The starting design was an 84-residue helical minibinder, modelled with its first two helices and the loop between them lying against the strands and neighbouring loops of its target. That target was a monosaccharide-transporting ATPase from Nocardioides, or possibly one domain of it.

Target sequence: MTARDPPVAHRMTGLFARLIGRGRPDAETVAAQVAAAIARVPGVVDEQVGYNHLQYSAGALSGVVDLDAAVTFDDVLRAAHAALVEQLGDDADRVVVYLSGRTADGHAVEPDAFGLPQRPTGTDLRRRYA

Starting binder sequence: NEETEEEREKRYEAFNKIVQLIMANKKGKLTSEELEKILKIFKKVKNPEKLAEELIEFFGQSPKDEKQRKLAKKIVKIVEEELQ

Computed backbone of the complex, before any changes:
């Protein structure tokens, strides 16, 4: 029997993440991880993302994202949500999201273009993207 | 004497719209430390014009510059629309 045999890998993966986990990451870490996730979305030209844990019960995510096309913003919202879940676990549902996109021709893109509230919570994002 | 939940939500709405406006106009990225400091200014300074001036000065810019006066007017408009 080898040390590489993880007979409880499915269960241990979740528990292991909690045991080696970071607790609640600081606000700069959350912002950096969300920014990195957005930056990896094809069609994102640039992004500025901030997060503070001082607003609402689980914080506010703010940002402006430069896009090659309006439809890219749907992928941005999906990526931002995934990053929030990775950083905050269940608390991600209570984050309030103030993200906006803009295309090179100056058109603004807001979450309501995709059937979301204009200021979606993480719960709203989970319902659309999970 | 205490802020209601509705008043707090309106204040948060105004603040986050102002943050997005600053992000759209600022060279470079806002750090989380800067974000927390401008939230403290926003909580302390109630007059919309004075608030706009202090936010612009926080980033080392003059509120008397024409470009910054346009930004200040947008900040004041957000405060008036959201906090009334």
């Amino acid at each position: 029997m080898t040390a590489r045999d993880p007979p409880v890998a499915h269960r241990m993966t979740g528990l292991f993440a909690r045991l080696i986990g970071r607790g609640r990451p600081d606000a700069e870490t959350v912002a950096a991880q969300v920014a990195a996730a957005i930056a990896r979305v094809p069609g994102v030209v640039d992004e500025q993302v901030g997060y503070n844990h001082l607003q609402y019960s689980a914080g506010a995510l703010s940002g402006v994202v430069d896009l090659d096309a309006a439809v890219t913003f749907d992928d941005v919202l999906r990526a931002a949500h995934a990053a929030l879940v990775e950083q905050l676990g269940d608390d991600a549902d209570r984050v309030v999201v103030y993200l906006s996109g803009r295309t090179a021709d100056g058109h603004a893109v807001e979450p309501d273009a995709f059937g979301l509230p204009q200021r979606p919570t993480g719960t709203d994002l989970r319902r659309r993207y999970a | 004497n205490e802020e209601t939940e509705e008043e707090r939500e309106k204040r948060y709405e105004a603040f986050n719209k102002i943050v997005q406006l600053i992000m759209a106009n600022k060279k470079g990225k806002l750090t989380s430390e800067e974000l927390e400091k401008i939230l403290k200014i926003f909580k302390k300074v109630k007059n919309p014009e004075k608030l706009a001036e202090e936010l612009i000065e926080f980033f080392g810019q003059s509120p008397k510059d024409e470009k910054q006066r346009k930004l200040a007017k947008k900040i004041v408009k957000i405060v008036e629309e959201e906090l009334q």

All structures and binding effects described here were inferred by computation, not observed in experiments. Each trial made one substitution in the baseline, meaning the best design up to that point.

Trial 1 made Lys29Thr in the binder's loop, where the lysine formed salt bridges with target Asp46 and Glu47, hydrogen-bonded to the Glu47 backbone and rested against Gln48. Once Lys29Thr was introduced, the predicted interaction weakened sharply. No reliable bound arrangement emerged, probably because a short, neutral threonine could neither reach nor complement this acidic patch.

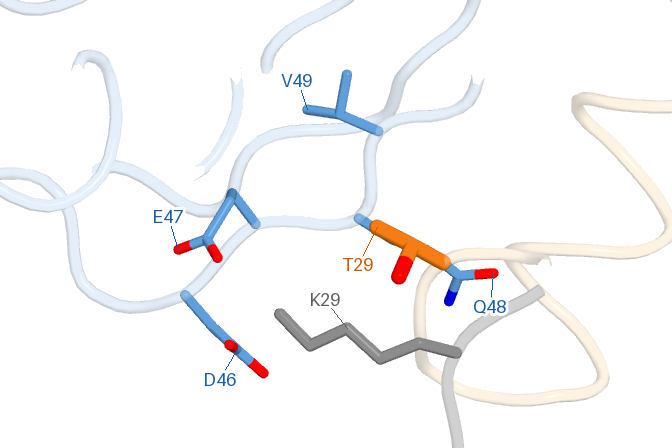
Lys29Thr laid onto the baseline's pose near target Asp46, Glu47, Gln48 and Val49, with the old side chain in gray, the new one in orange and target residues in blue. These views use one predicted model apiece and draw its polar contacts as dashes; some don't hold up in repeat predictions, and the text doesn't count them.

Trial 2 placed Gln20Glu in the first helix. The glutamine hydrogen-bonded to target Ser100 and to the backbone of Gly63 and Tyr98, while lying against Val64 and Tyr98. When Gln20Glu was applied, contact with the target was expected to weaken greatly, and the binder could not be placed with confidence. Glutamate has nearly the same shape but cannot donate hydrogen bonds, so it probably left backbone groups unpartnered and put a charge in a sheltered site.

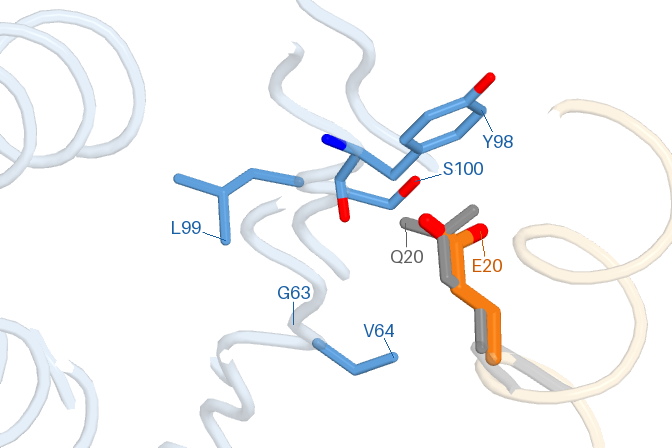
Gln20Glu laid onto the baseline's pose, with target Gly63, Val64, Tyr98, Leu99 and Ser100.

Trial 3 tested Met23Trp, a turn further along, where the methionine lay across target strand residues Gln48, Val49, Ser62 and Gly63. Met23Trp appeared to impair predicted binding severely. The model gave no dependable complex. The rigid indole may have been too bulky for a surface that a slender, flexible chain could follow.

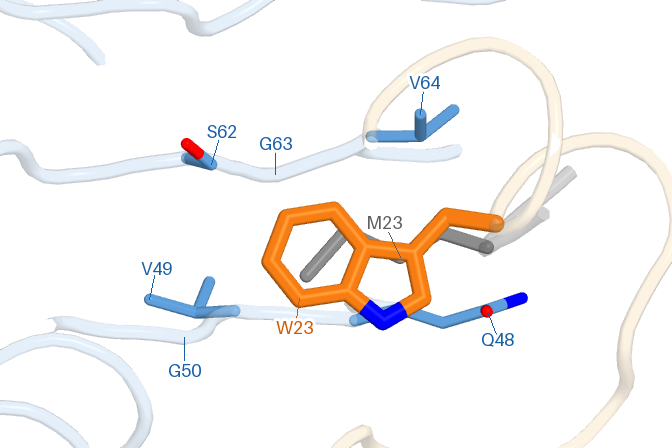
Met23Trp beside target Gln48 to Gly50 and Ser62 to Val64.

Trial 4 made Leu30Ile in the binder's loop, at a residue whose backbone hydrogen-bonded to target Gln48. For this variant, computed affinity rose relative to the baseline, and Leu30Ile was carried forward. Isoleucine made the same backbone bond, so the contacts did not explain the gain. Its branching close to the main chain may have steadied the loop.

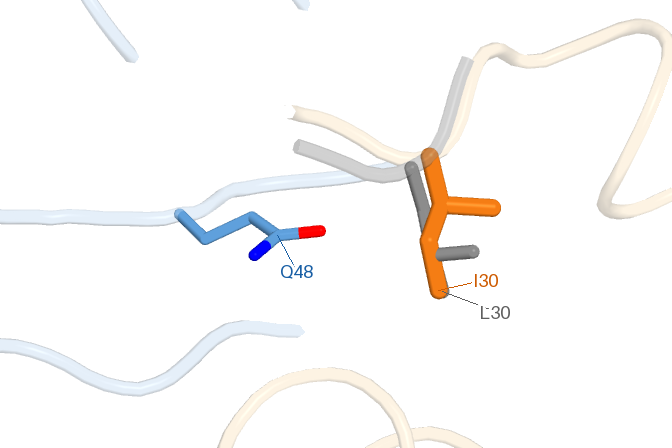
Leu30Ile beside target Gln48.

Trial 5 introduced Glu9Arg early in the first helix, where the glutamate only grazed target Tyr56 and Arg119. With Glu9Arg in place, the modelled interaction became much weaker. The arginine just brushed Tyr56, and binder Met23 lost its packing against target Val49. A positive charge near target Arg119 may have been repelled, though such sparse contacts left the size of the drop unexplained.

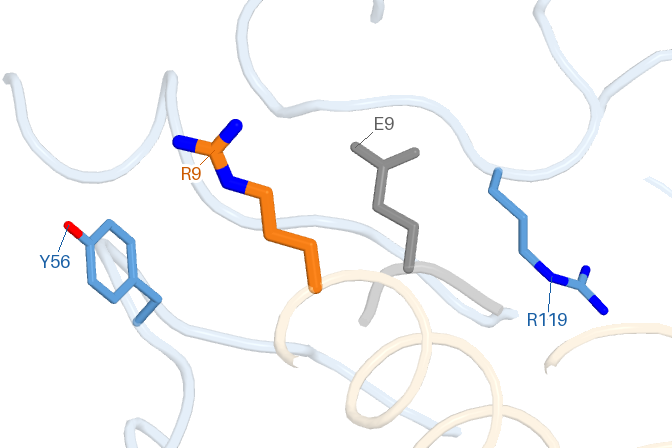
Glu9Arg with target Tyr56 and Arg119.

Trial 6 tried Met23Lys. In the baseline, the methionine still covered target Gln48, Val49, Ser62 and Gly63, and its backbone hydrogen-bonded to Gln48. When Met23Lys was applied, the binder's hold on the target was predicted to weaken greatly, and its position became uncertain. Lysine is also long and flexible, which suggested that the cost lay in drawing its charged tip out of water.

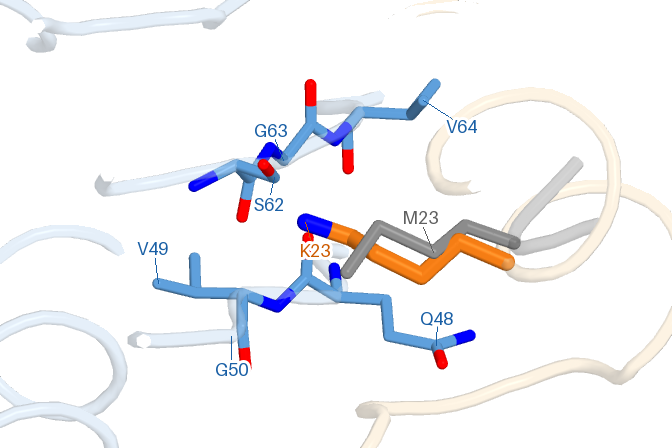
Met23Lys laid onto the baseline's pose, with target Gln48 to Gly50 and Ser62 to Val64.

Trial 7 made Glu36Leu in the second helix, where the glutamate leaned on target loop residue Leu54. In the predictions, Glu36Leu appeared to impair binding heavily, leaving no trustworthy complex. The one known contact did not account for this, since two leucines would ordinarily pack well. The glutamate may have mattered for its charge or for keeping this edge of the helix hydrated.

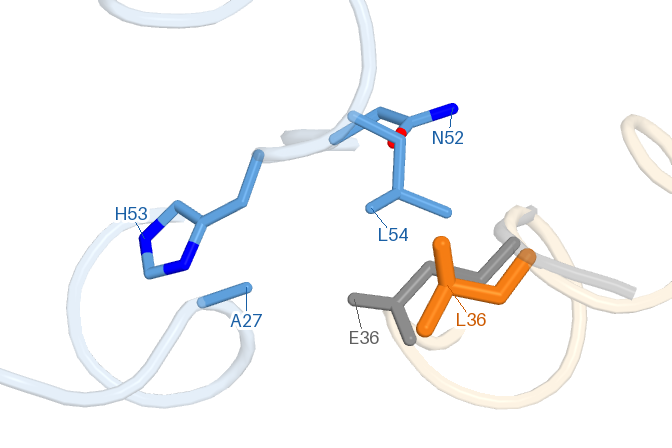
Glu36Leu laid onto the baseline's pose, with target Ala27, Asn52, His53 and Leu54.

Trial 8 put Val19Pro in the first helix, at a valine that made only glancing contact with target Ser62. For the Val19Pro variant, predicted affinity fell far below the baseline, and no bound position could be assigned reliably. Proline lacks the backbone amide hydrogen that a helix needs, so it probably distorted the segment carrying binder Asn16, Gln20 and Met23.

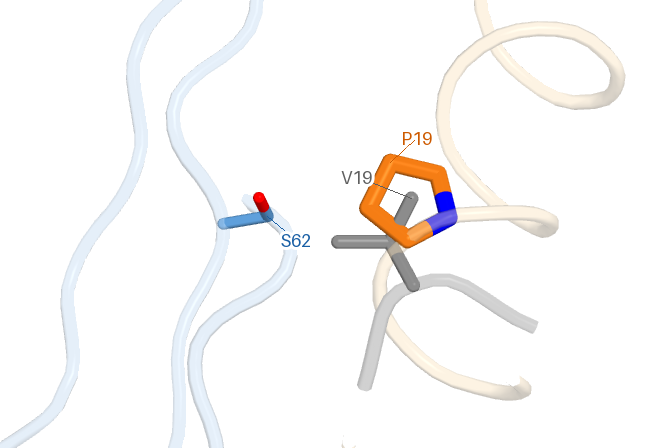
Val19Pro beside target Ser62.

Trial 9 tested Leu39Tyr in the second helix, where the leucine touched target Leu54. Once Leu39Tyr was introduced, the computed interaction strengthened, and the substitution joined Leu30Ile in the baseline. The tyrosine reached both Leu54 and Gln55, so its ring probably helped by covering more of this target loop. Elsewhere, binder Glu13 gained a hydrogen bond to target Tyr98 and stopped packing against Arg119.

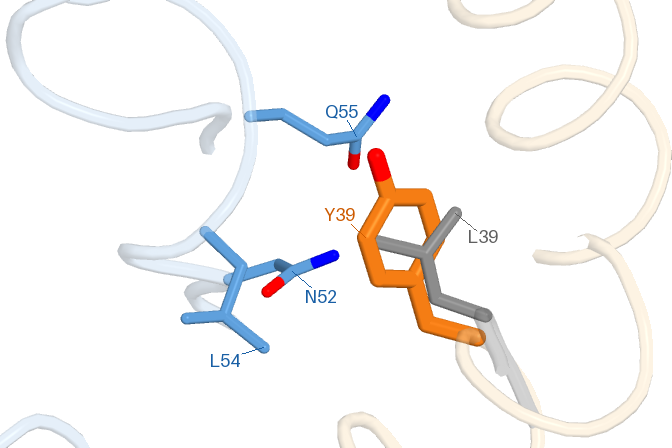
Leu39Tyr with target Asn52, Leu54 and Gln55.

Trial 10 made Met23Phe, replacing the methionine that sat over target Gln48, Val49, Ser62 and Gly63 and bonded to Gln48 through its backbone. When Met23Phe was applied, the association was expected to weaken. The ring touched the same residues plus Gly50 and Val64, and the backbone of binder Ala24 gained a hydrogen bond to target Arg102. However, the bond to Gln48 disappeared, and binder Gln20 no longer packed against Val64. As with tryptophan, a rigid ring probably crowded the site, here spreading wider at a neighbour's expense.

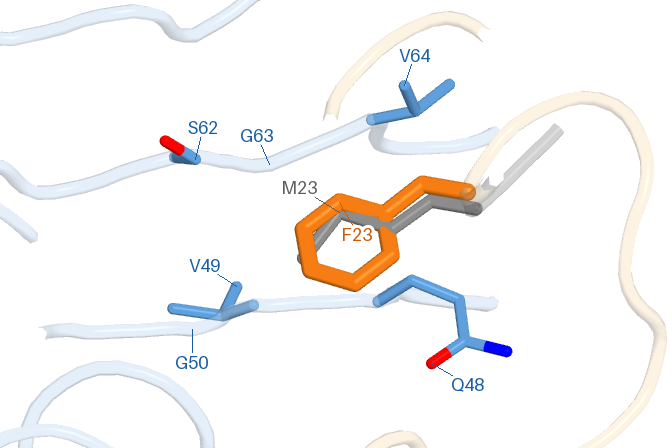
Met23Phe against target Gln48 to Gly50 and Ser62 to Val64.

Trial 11 introduced Glu13Asp in the first helix, where the glutamate hydrogen-bonded to target Tyr98 and formed a salt bridge with Arg119. Glu13Asp appeared to improve modelled binding and was kept in the baseline. Aspartate preserved both interactions and also packed against both partners. The shorter chain probably held the same charge more snugly, with less flexibility to lose on binding.

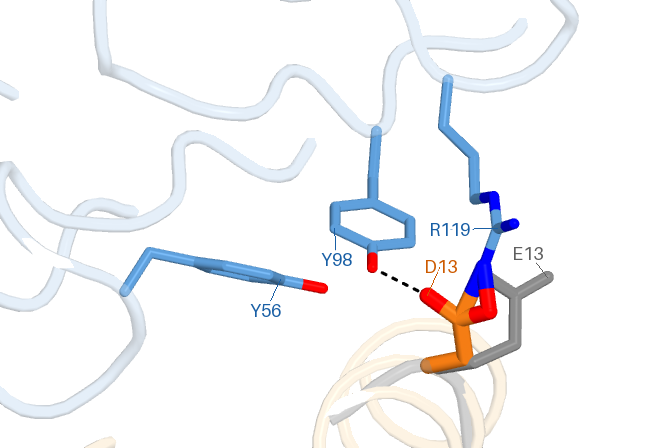
Glu13Asp with target Tyr56, Tyr98 and Arg119.

Trial 12 tried Gln20Arg, at the glutamine that bonded to target Ser100 and the backbone of Gly63 and Tyr98. For this variant, computed affinity fell relative to the baseline. Arginine lay against target Val64, Tyr98 and Ser100 and formed a salt bridge with Glu110, but the glutamine's hydrogen bonds were gone. Taken with Gln20Glu, this suggested that a neutral amide suited the site better than either charge.

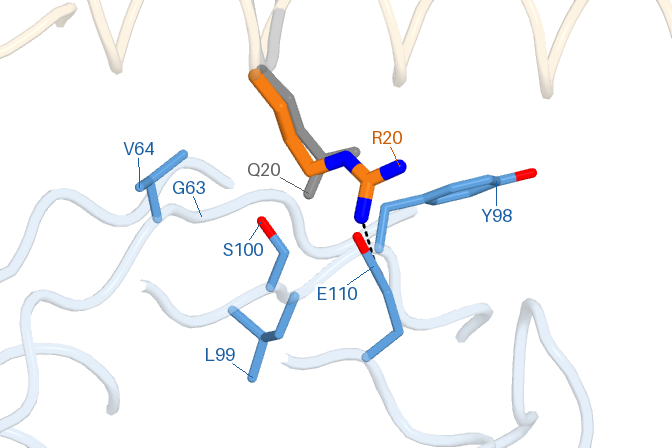
Gln20Arg with target Gly63, Val64, Tyr98, Leu99, Ser100 and Glu110.

Trial 13 made Ile38Ala at a second-helix position with no lasting contact with the target. Once Ile38Ala was introduced, the predicted interaction persisted much as before, and the baseline kept isoleucine. Alanine also stayed clear of the target. Binder Tyr12 traded its backbone hydrogen bond to target Gln55 for hydrogen bonds and packing with Asn52, while binder Asp13 lost its salt bridge and packing with target Arg119. These shifts may have offset each other.

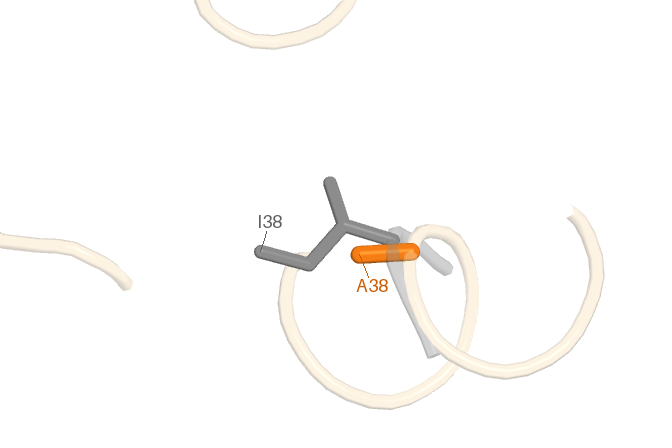
Ile38Ala, with no target residue near enough to draw.

Trial 14 tested Glu9Met, at a glutamate that by then only skimmed target Tyr56. When Glu9Met was applied, binding was expected to remain about the same, so the substitution was not adopted. Methionine settled against Tyr56 without evident benefit. The acid therefore seemed dispensable, which pointed to the incoming arginine as the likelier problem in Glu9Arg.

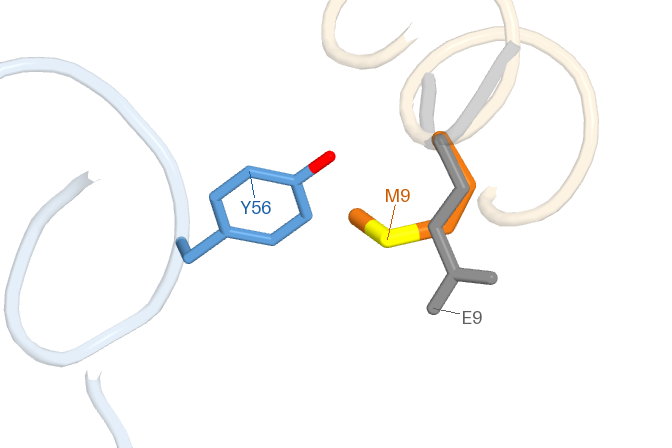
Glu9Met beside target Tyr56.

Trial 15 placed Gly28Ala in the binder's loop, where the glycine backbone hydrogen-bonded to target Gln48. Gly28Ala appeared to have little effect on computed binding, and glycine stayed. Alanine kept the bond, which needed no side chain, and the loop presumably had room for a methyl group.

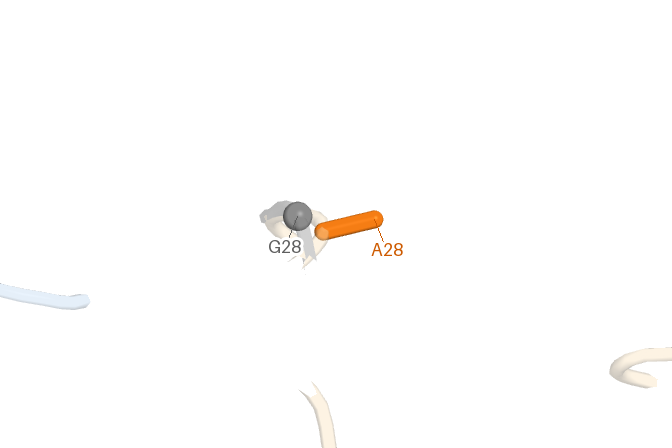
Gly28Ala, with no target residue within drawing range.

Trial 16 made Arg69Lys in the fourth helix, where the arginine had no consistent partner on the target. For the Arg69Lys variant, predicted affinity stayed roughly level, and the baseline was unchanged. Lysine found no partner either, so exchanging positive residues away from the interface probably altered little.

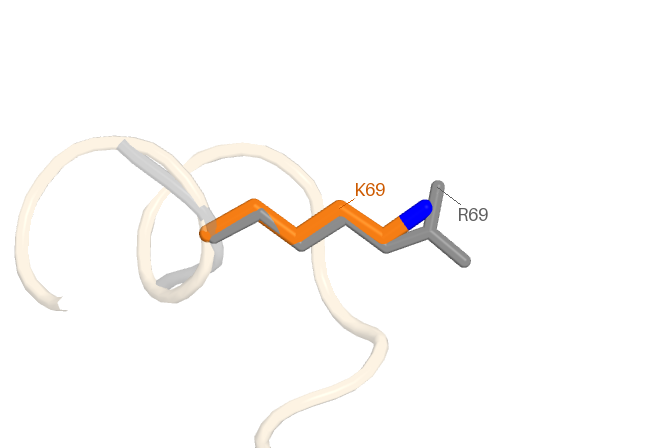
Arg69Lys, with no target residue close enough to show.

Trial 17 introduced Tyr12Leu in the first helix. The tyrosine rested on target Gln55 and Tyr56, and its backbone hydrogen-bonded to Gln55. Once Tyr12Leu was introduced, the modelled interaction weakened. Leucine retained only the Tyr56 contact, binder Asn16 switched its hydrogen bond from target Gln55 to Asn52, and binder Leu35 came away from target Tyr51. New packing of binder Phe15 on target Leu54 and binder Lys17 on target Tyr98 apparently did not compensate. The aromatic ring had probably helped seat the helix against this target loop.

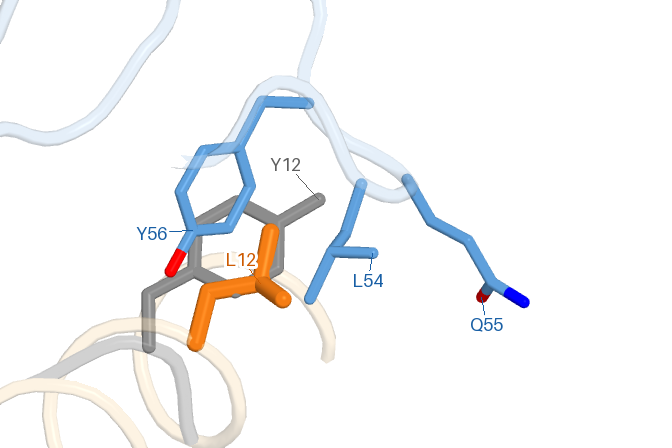
Tyr12Leu with target Leu54, Gln55 and Tyr56.

Trial 18 tried Ala24Asn late in the first helix, where the alanine scarcely reached target Arg102. When Ala24Asn was applied, binding was predicted to weaken. Asparagine pressed against target Val64, and binder Gln20 lost its hydrogen bond to target Ser100. The larger side chain probably disturbed the glutamine one turn away.

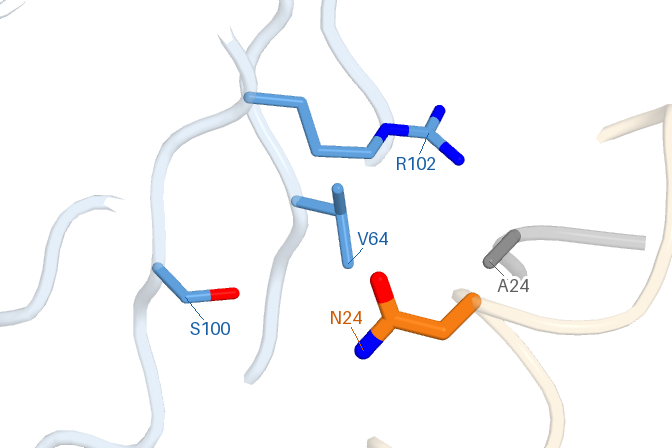
Ala24Asn with target Val64, Ser100 and Arg102.

The best design overall was Glu13Asp/Leu30Ile/Leu39Tyr. Its predicted binding was far better than that of the starting design, and its interface was modelled with confidence.

Final binder sequence: NEETEEEREKRYDAFNKIVQLIMANKKGKITSEELEKIYKIFKKVKNPEKLAEELIEFFGQSPKDEKQRKLAKKIVKIVEEELQ

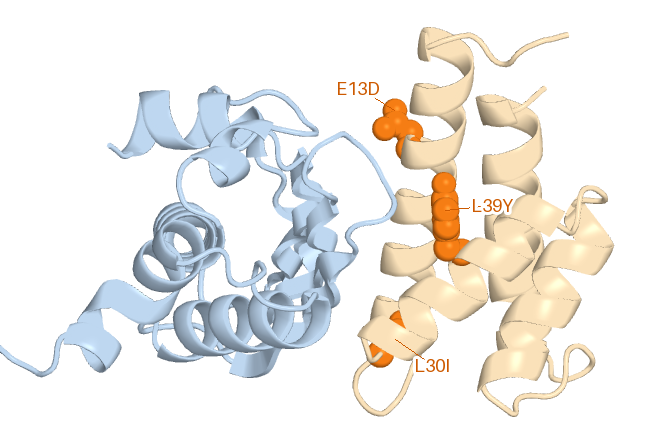
The whole final complex, with the target in pale blue, the binder in pale orange and the Glu13Asp/Leu30Ile/Leu39Tyr side chains as orange spheres.

Against the target's strands, the predictions favored an unbroken first helix with a neutral amide at binder position 20, bonding to target Gly63, Tyr98 and Ser100, and a flexible, uncharged methionine at 23. On the same helix they preferred a small residue at 24, a short acid at 13 for target Tyr98 and Arg119, and tyrosine at 12 for target Gln55 and Tyr56. In the binder's loop, they favored lysine at 29 facing target Glu47 and isoleucine at 30, with the backbone on either side of the lysine bonding to target Gln48. In the second helix, glutamate at 36 and tyrosine at 39 best suited the target loop around Leu54. Binder Phe15, Asn16, Ser32 and Leu35 also formed part of the interface but were never varied.

The predictions disfavored a charge at position 20, a ring or lysine at 23, proline at 19, arginine at 9, threonine at 29, leucine at 12 or 36, and asparagine at 24. The substitutions tried at 28, 38 and 69, and methionine at 9, made little difference. Added contact around binder Gln20 did not improve predicted binding when it came at the cost of that residue's existing interactions.